# Reading a Nanobody Interface: Lumazine-Binding Protein from Hyphomicrobiales

## The surface under the binder

The target was a lumazine-binding protein from Hyphomicrobiales, possibly one domain of it.

Target sequence: MRMSNGAEMEAIAGVMADYFRALYEGDTALFAAIFHPDARLYTVAKDQPAGAETVTVIDLPAYLEIVANRQAPAAVSAPRLERILSIDVPTPVTAHVRVQERFFTRFFTDELTLVKANGSWKIVSKVWDFELLAD

The binder was a nanobody, a single antibody domain that reaches its target mainly through three loops, CDR1, CDR2 and CDR3. Residues are numbered sequentially along each chain.

Starting binder sequence: QVQLQESGGGSVQAGGSLRLSCVASGSTSNILSIDWYRQAPGKQRELVAGINKFGSTKYGDFVKGRFTISRDNAKNTVYLQMDSLKPEDTAVYYCAADVDKGGLAAIFYWGHGTQVTVSS

Modelled complex:
């Protein structure tokens, strides 16, 4: 029972390594491999007046387009900071991962939900916020 | 949406100084930081200096106190004062804005670049 969870945690940590590499390199093919095609990504949009905040929701195709059209940190040797804060695997096919990663001046905290289907773990939800780094 | 215009580049002798300007226009209220990058021929673009919306600054290691970044909020302009210039500082210098657009991952807007040439 614990051995099964250990193998799943190792597999999920591998997906997170790919996630961090895809972020740093702007690798859309790698993102497409680790996200479920029907994934949704959410954040609170703070570019609105206080009391009028909305939730930004985008799908995977929209996210891949953003990645393809933005500056990849690797191209300018940007500083790198990545952490896995927790991996929780409450069932054989469901997991939650909390990570943090630097992206230029932003330090993101991501809440990631994953499912296992057909032998692989895929991210089905990303909910994030960030703070600005002072170097 | 955000437009960036660099100015102040040119040619100077080693040991000289230049001041670069980056003027931001358009939807500037969501700019999180404005950074200077440089790219010499055959090299990757590298961070020179940056200033975030709270006034905190950062510098690339090669700067070693020779450059100073500053901001004039009234003019939406970021300056890079470059002192004690070396031939190794010869590059195209770009300003870039990291913009928050509905909480999405950074969308960098880049200026067109300004050439800095330092003669020995």

The covered surface was mostly greasy, with charge at a few points. Target strands supplied F103, F108, W128, F130 and L132, along with the positively charged R106. A helix added I66 and V76, and the loops around them held F104, the negatively charged D47, and the chain end at A134 and D135.

In the starting model, binder L32 in CDR1 lay against target R106, F130 and L132. CDR2 covered L132 and A134 through K53, F54 and S56, while K58 sat near R102, a target residue of the same charge. In CDR3, D98 formed a salt bridge with R106, L104 filled a pocket lined by T56, I58, I66 and W128, and F108 rested on Q71 and F104.

Every structure and every ranking below was computed, not measured, so whether any of these designs really binds is unknown. Each variant was compared with the best design so far, called the template.

## CDR1 and CDR3 around R106

The first variant combined L32E + D98T + F108I. It ranked lower than the template, which stayed unchanged. In the template, L32 covered R106, F130 and L132, D98 paired with R106, and F108 lay on Q71 and F104. The model could not place the variant reliably, so its new contacts are unknown. One plausible reason is that T98, having no charge, could not replace the salt bridge, but the three mutations came together and their effects cannot be separated.

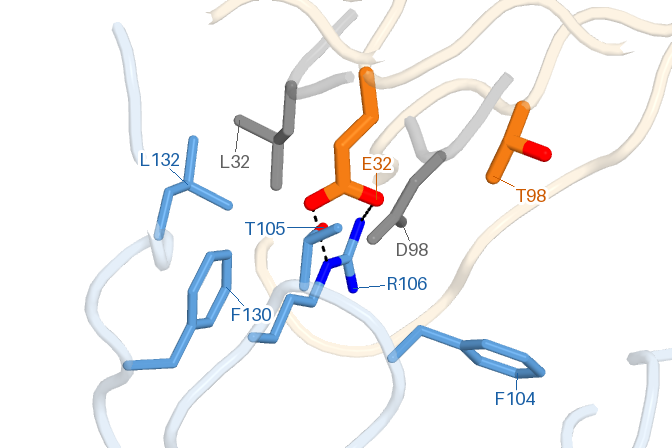
Close-up of L32E and D98T with target residues F104, T105, R106, F130 and L132; old side chains are gray, new ones orange and the target's residues blue. Here and below, any dashes link polar atoms that lie close in one sampled model; the text follows the consensus of the predictions, so the two can differ.

## The CDR3 loop

The next variant, L104H, was predicted to bind more weakly, and the template was kept. L104 had packed against target T56, I58, I66 and W128, and its backbone hydrogen-bonded to R106. No trustworthy placement emerged for H104. The likely problem is polarity: histidine is a poorer match than leucine for a largely greasy pocket.

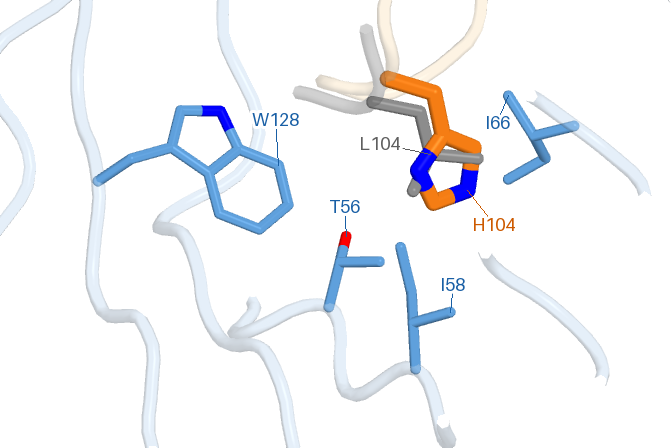
Close-up of L104H with target residues T56, I58, I66 and W128.

With D100R, the modelled interface deteriorated, so D100 remained. This aspartate made only light contact with target D47, R106 and F130, and the pose of R100 was too uncertain to read. Arginine would have put a positive charge near R106, which may have caused repulsion.

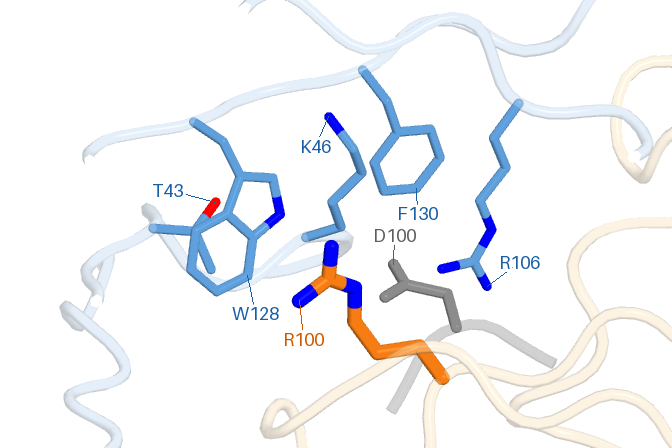
Close-up of D100R with target residues T43, K46, R106, W128 and F130.

G103S also underperformed the template in silico and was not carried forward. The backbone of G103 had hydrogen-bonded to target W128. The model gave no dependable view of S103, but glycine has no side chain, and even serine's small one may have been too much at this spot.

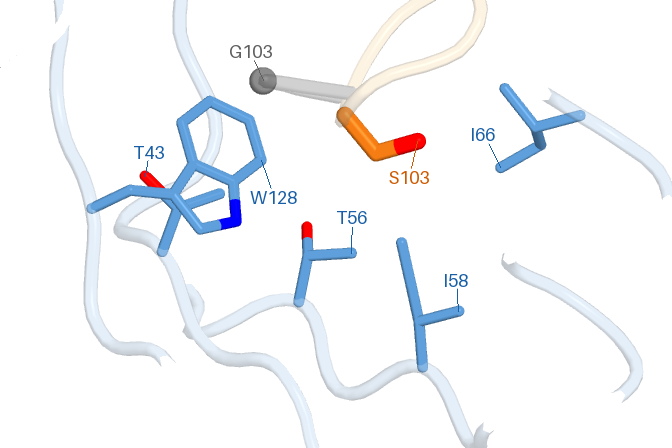
Close-up of G103S with target residues T43, T56, I58, I66 and W128.

For D98W, the predicted effect was negative, and the template kept its aspartate. D98 had held R106 through a salt bridge. Where W98 would settle was unclear, but tryptophan carries no negative charge, so losing that pairing is the simplest explanation.

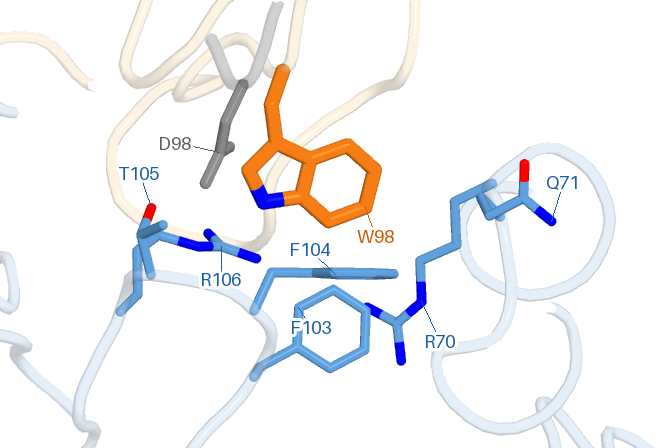
Close-up of D98W with target residues R70, Q71, F103, F104, T105 and R106.

L104D returned to the pocket beside I66 and W128. It ranked lower, and L104 stayed in place. The aspartate could not be positioned with confidence. A charged side chain is expected to pay a price for being buried among greasy neighbors, which fits the result.

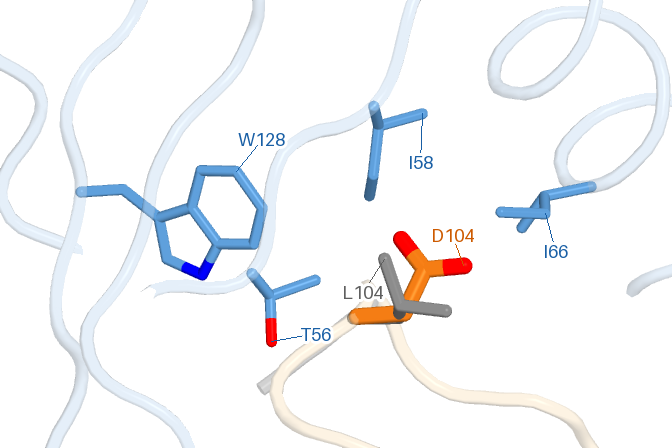
Close-up of L104D with target residues T56, I58, I66 and W128.

## All three loops at once

The variant N30Q + K58S + D100Y ranked about level with the template, which was retained. Here the new contacts could be read. Q30 still only grazed target D47, as N30 had. S58 no longer sat beside the like-charged R102 and lay lightly near D135 instead. Y100 gained the most, with a side-chain hydrogen bond to the backbone of K46 and packing on K46 and F130.

Elsewhere, binder L47 came to rest on P79 and N52 on L132, but the backbone hydrogen bonds from V99 and L104 to R106 and from G103 to W128 disappeared. The gains and losses may have offset each other, though the contacts cannot show how much each mutation contributed.

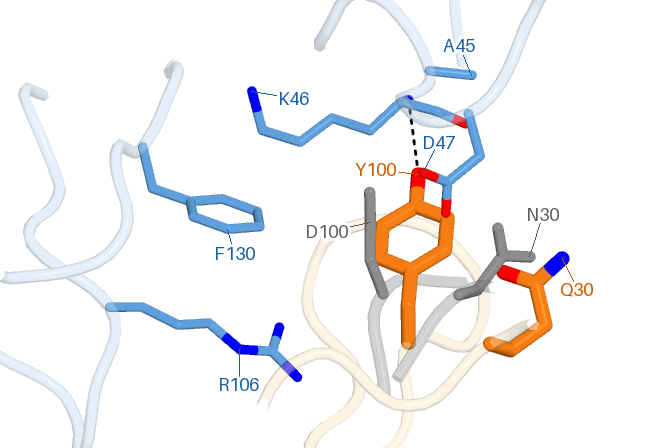
Close-up of D100Y and N30Q with target residues A45, K46, D47, R106 and F130.

## The tip of CDR3

K101N was predicted to bind more weakly, and K101 was kept. The lysine had only a slight contact with target D47, and the position of N101 was not resolved. Asparagine is neutral, so the variant may have lost a mild attraction to D47's negative charge.

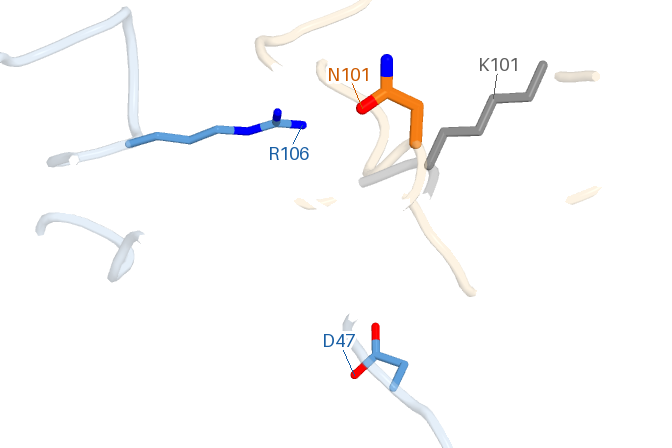
Close-up of K101N with target residues D47 and R106.

At the neighboring position, D100T ranked lower and left the template unchanged. Like the arginine tried there, T100 had no reliable modelled position. Threonine lacks aspartate's negative charge, which may have been useful near R106. It is also smaller than tyrosine and has no aromatic ring with which to make up the loss.

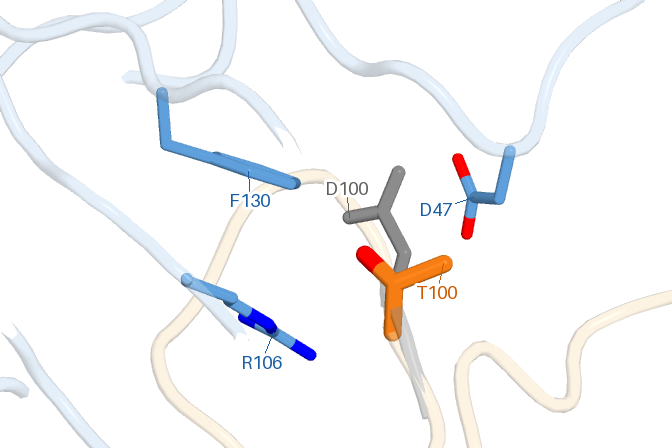
Close-up of D100T with target residues D47, R106 and F130.

## CDR2 along the chain end

S56G outperformed the template in silico and became the new template. In the old design, S56 had packed against target A134, whereas G56 made only a faint contact there. By that measure the interface lost something, so the listed contacts do not explain the gain. At most, they suggest that a side chain at position 56 was not needed.

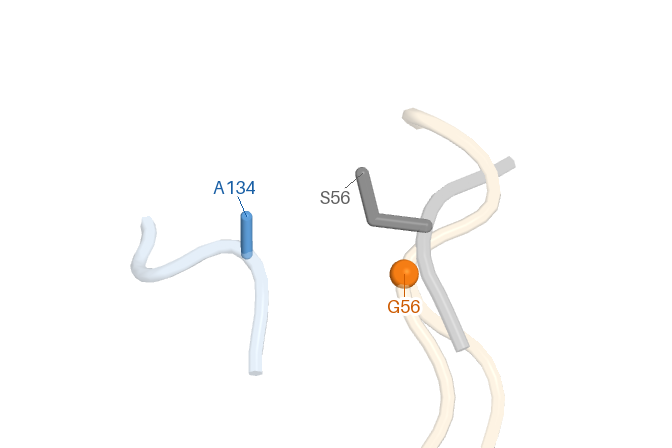
Close-up of S56G with target residue A134.

Working from the G56 template, K53S made the modelled interface worse, and K53 was retained. The lysine had a light contact with target L132, and the model was unsure where S53 would go. Serine is much shorter, so it probably could not cover L132 with the carbon chain that lysine offers.

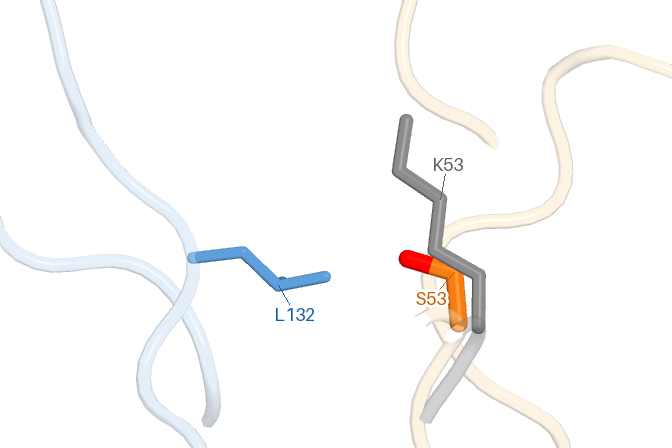
Close-up of K53S laid onto the earlier design's pose, with target residue L132.

## The CDR1 anchor

L32A was predicted to bind far more weakly, and the template kept its leucine. L32 had covered target R106, F130 and L132. Although A32 had no dependable pose, alanine is nonpolar but small, so much of that greasy cover was probably lost.

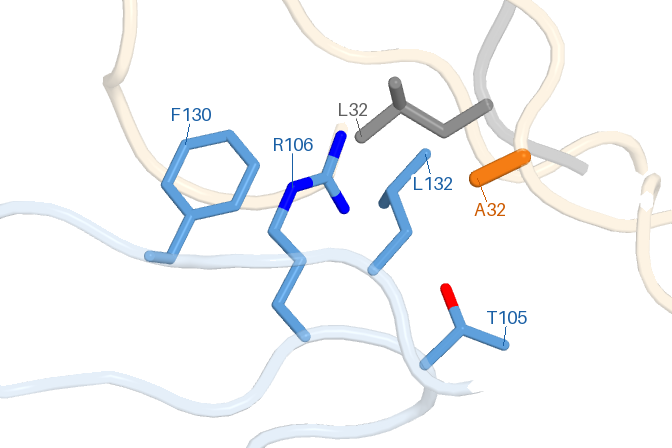
Close-up of L32A with target residues T105, R106, F130 and L132.

L32W tested the opposite change in size and also ranked far lower, so L32 remained. The tryptophan could not be placed with confidence either. It is greasy enough for F130 and L132, which makes its bulk the likelier problem. Taken with the alanine result, this suggests that the site is selective for size as well as polarity.

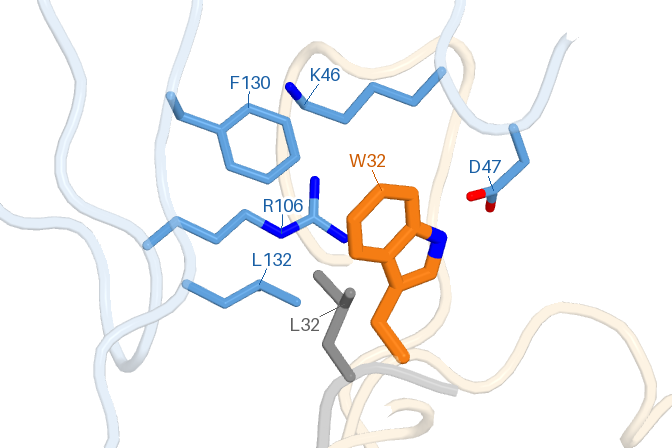
Close-up of L32W with target residues K46, D47, R106, F130 and L132.

## CDR3 from the glycines to the loop's end

G103Q was predicted to bind far more weakly, and G103 was kept. The glycine's backbone hydrogen bond to target W128 was again at stake, and the new side chain had no settled position. Glutamine is larger than serine and its predicted penalty was also larger, which is consistent with a lack of room here.

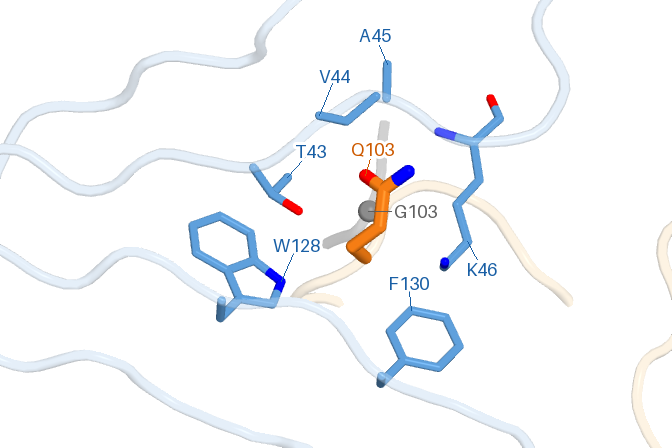
Close-up of G103Q with target residues T43, V44, A45, K46, W128 and F130.

I107P improved the modelled interface by a large margin and became the new template. I107 had made no steady contact with the target, while P107 packed against N69 and R70. Binder Q44 also came to lie on A75 and V76, and the backbones of binder T57 and target D135 formed a hydrogen bond. The new nonpolar contact at position 107 probably helped, but the model does not show how the more distant changes arose.

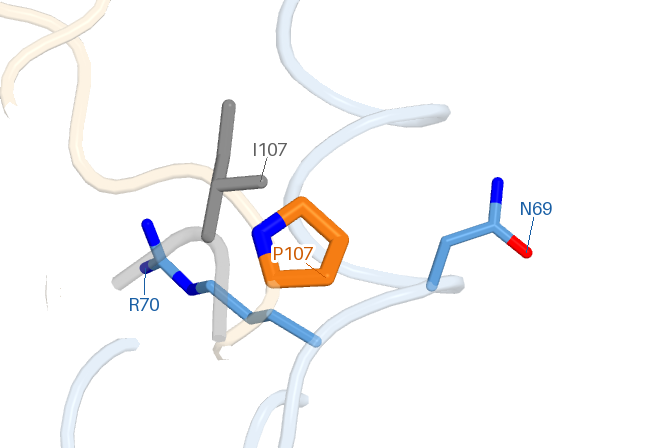
Close-up of I107P with target residues N69 and R70.

## CDR2 and CDR3 together

The variant N52T + K58L + L104V was predicted to bind more tightly than the P107 design, and all three mutations entered the template. T52 kept the side-chain hydrogen bond to the backbone of target L133 and packed on T105, L132 and L133. L58 replaced a lysine near like-charged R102 and packed on F104, T105 and L133. V104 kept its contacts with I66 and W128 and its backbone hydrogen bond to R106, but no longer touched T56.

Around them, S33 gained a hydrogen bond to T105, Y37 reached F104, and the backbones of L47 and target V76 paired. N30 moved off D47, L32 off R106, and Q44 off V76. Swapping a like-charged neighbor for greasy contact at position 58 is an appealing explanation, but the gain belongs to the trio.

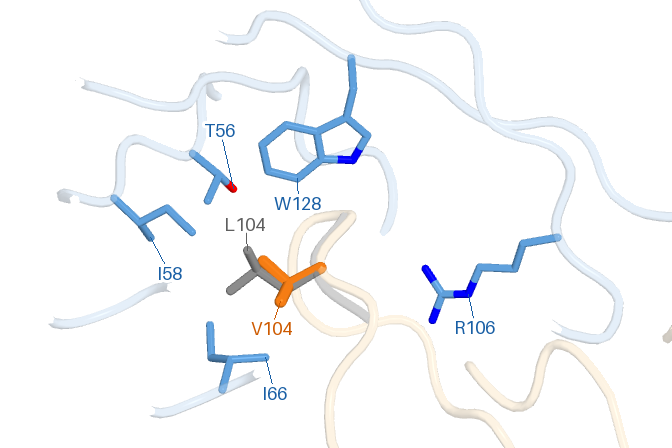
Close-up of L104V with target residues T56, I58, I66, R106 and W128.

N30R + F54L + D98M ranked lower than this template, and none of the three was adopted. R30 formed a salt bridge with target D47, and L54 kept F54's contacts with L132 and A134 as well as its backbone hydrogen bond with D135. M98 packed on R106 but could not form the salt bridge that D98 had made, which may have outweighed the rest.

Y37 gained a hydrogen bond to Q71 but left F104, G56 paired with L133 through their backbones, and L58 reached P79. D100 lost its packing on D47, and G103 its backbone hydrogen bond to W128. The separate effects remain unknown.

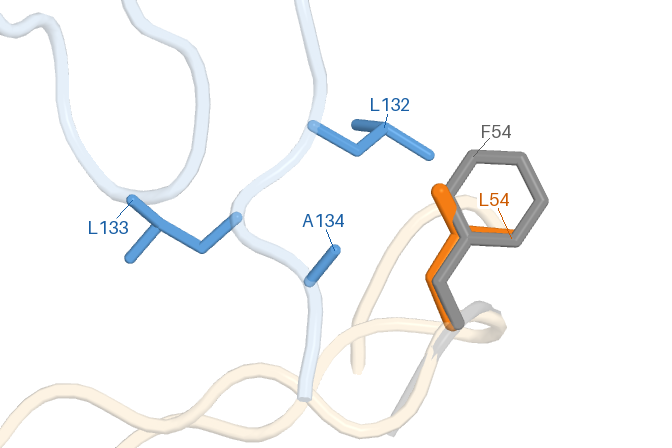
Close-up of F54L with target residues L132, L133 and A134.

## The assembled interface

The best design overall was therefore the starting binder with S56G, I107P, N52T, K58L and L104V. It was predicted to bind far more tightly than the starting design, and its modelled interface was a confident one.

Final binder sequence: QVQLQESGGGSVQAGGSLRLSCVASGSTSNILSIDWYRQAPGKQRELVAGITKFGGTLYGDFVKGRFTISRDNAKNTVYLQMDSLKPEDTAVYYCAADVDKGGVAAPFYWGHGTQVTVSS

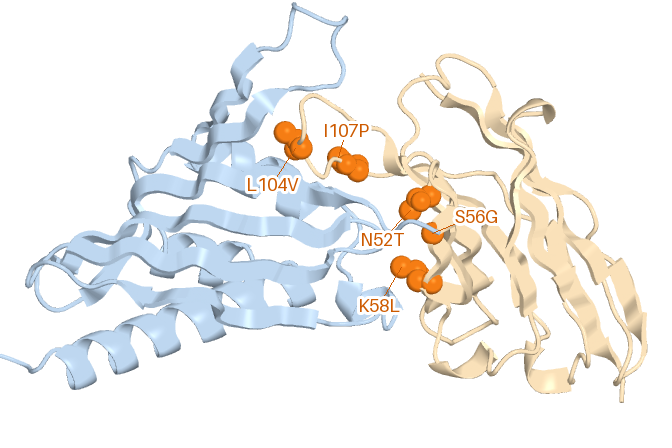
The whole final complex, with the target pale blue, the binder pale orange, and the side chains that differ from the start shown as orange spheres.

## What this target wants from a binder

The predictions favor a medium-sized greasy side chain at position 32, facing target F130 and L132. Leucine outranked both the smaller alanine and the bulkier tryptophan. At position 104, beside I66 and W128, they favor leucine or valine over histidine or aspartate, though valine was tested only in company.

Position 98 calls for a negative charge to pair with R106. Tryptophan ranked lower by itself, and threonine and methionine did so within groups. Position 103 favors glycine, with serine and glutamine both ranking lower. At position 100, arginine and threonine are best avoided, while tyrosine held level as part of a trio.

Along CDR2, lysine is favored over serine at 53 and glycine over serine at 56, the latter for reasons the contacts leave open. Threonine at 52 and leucine at 58 belonged to a favorable group, so their individual value is unproven. At the end of CDR3, proline at 107 had strong predicted support of its own, packing on N69 and R70. Lysine is the safer choice at 101, near D47.

In short, the predictions favor greasy side chains of the right size over the target's greasy patch, a negative charge facing R106, and no side chain at 103. They disfavor polar or charged groups in the pocket by I66 and W128, and a new contact elsewhere, such as a salt bridge to D47, is no guarantee of a better ranking.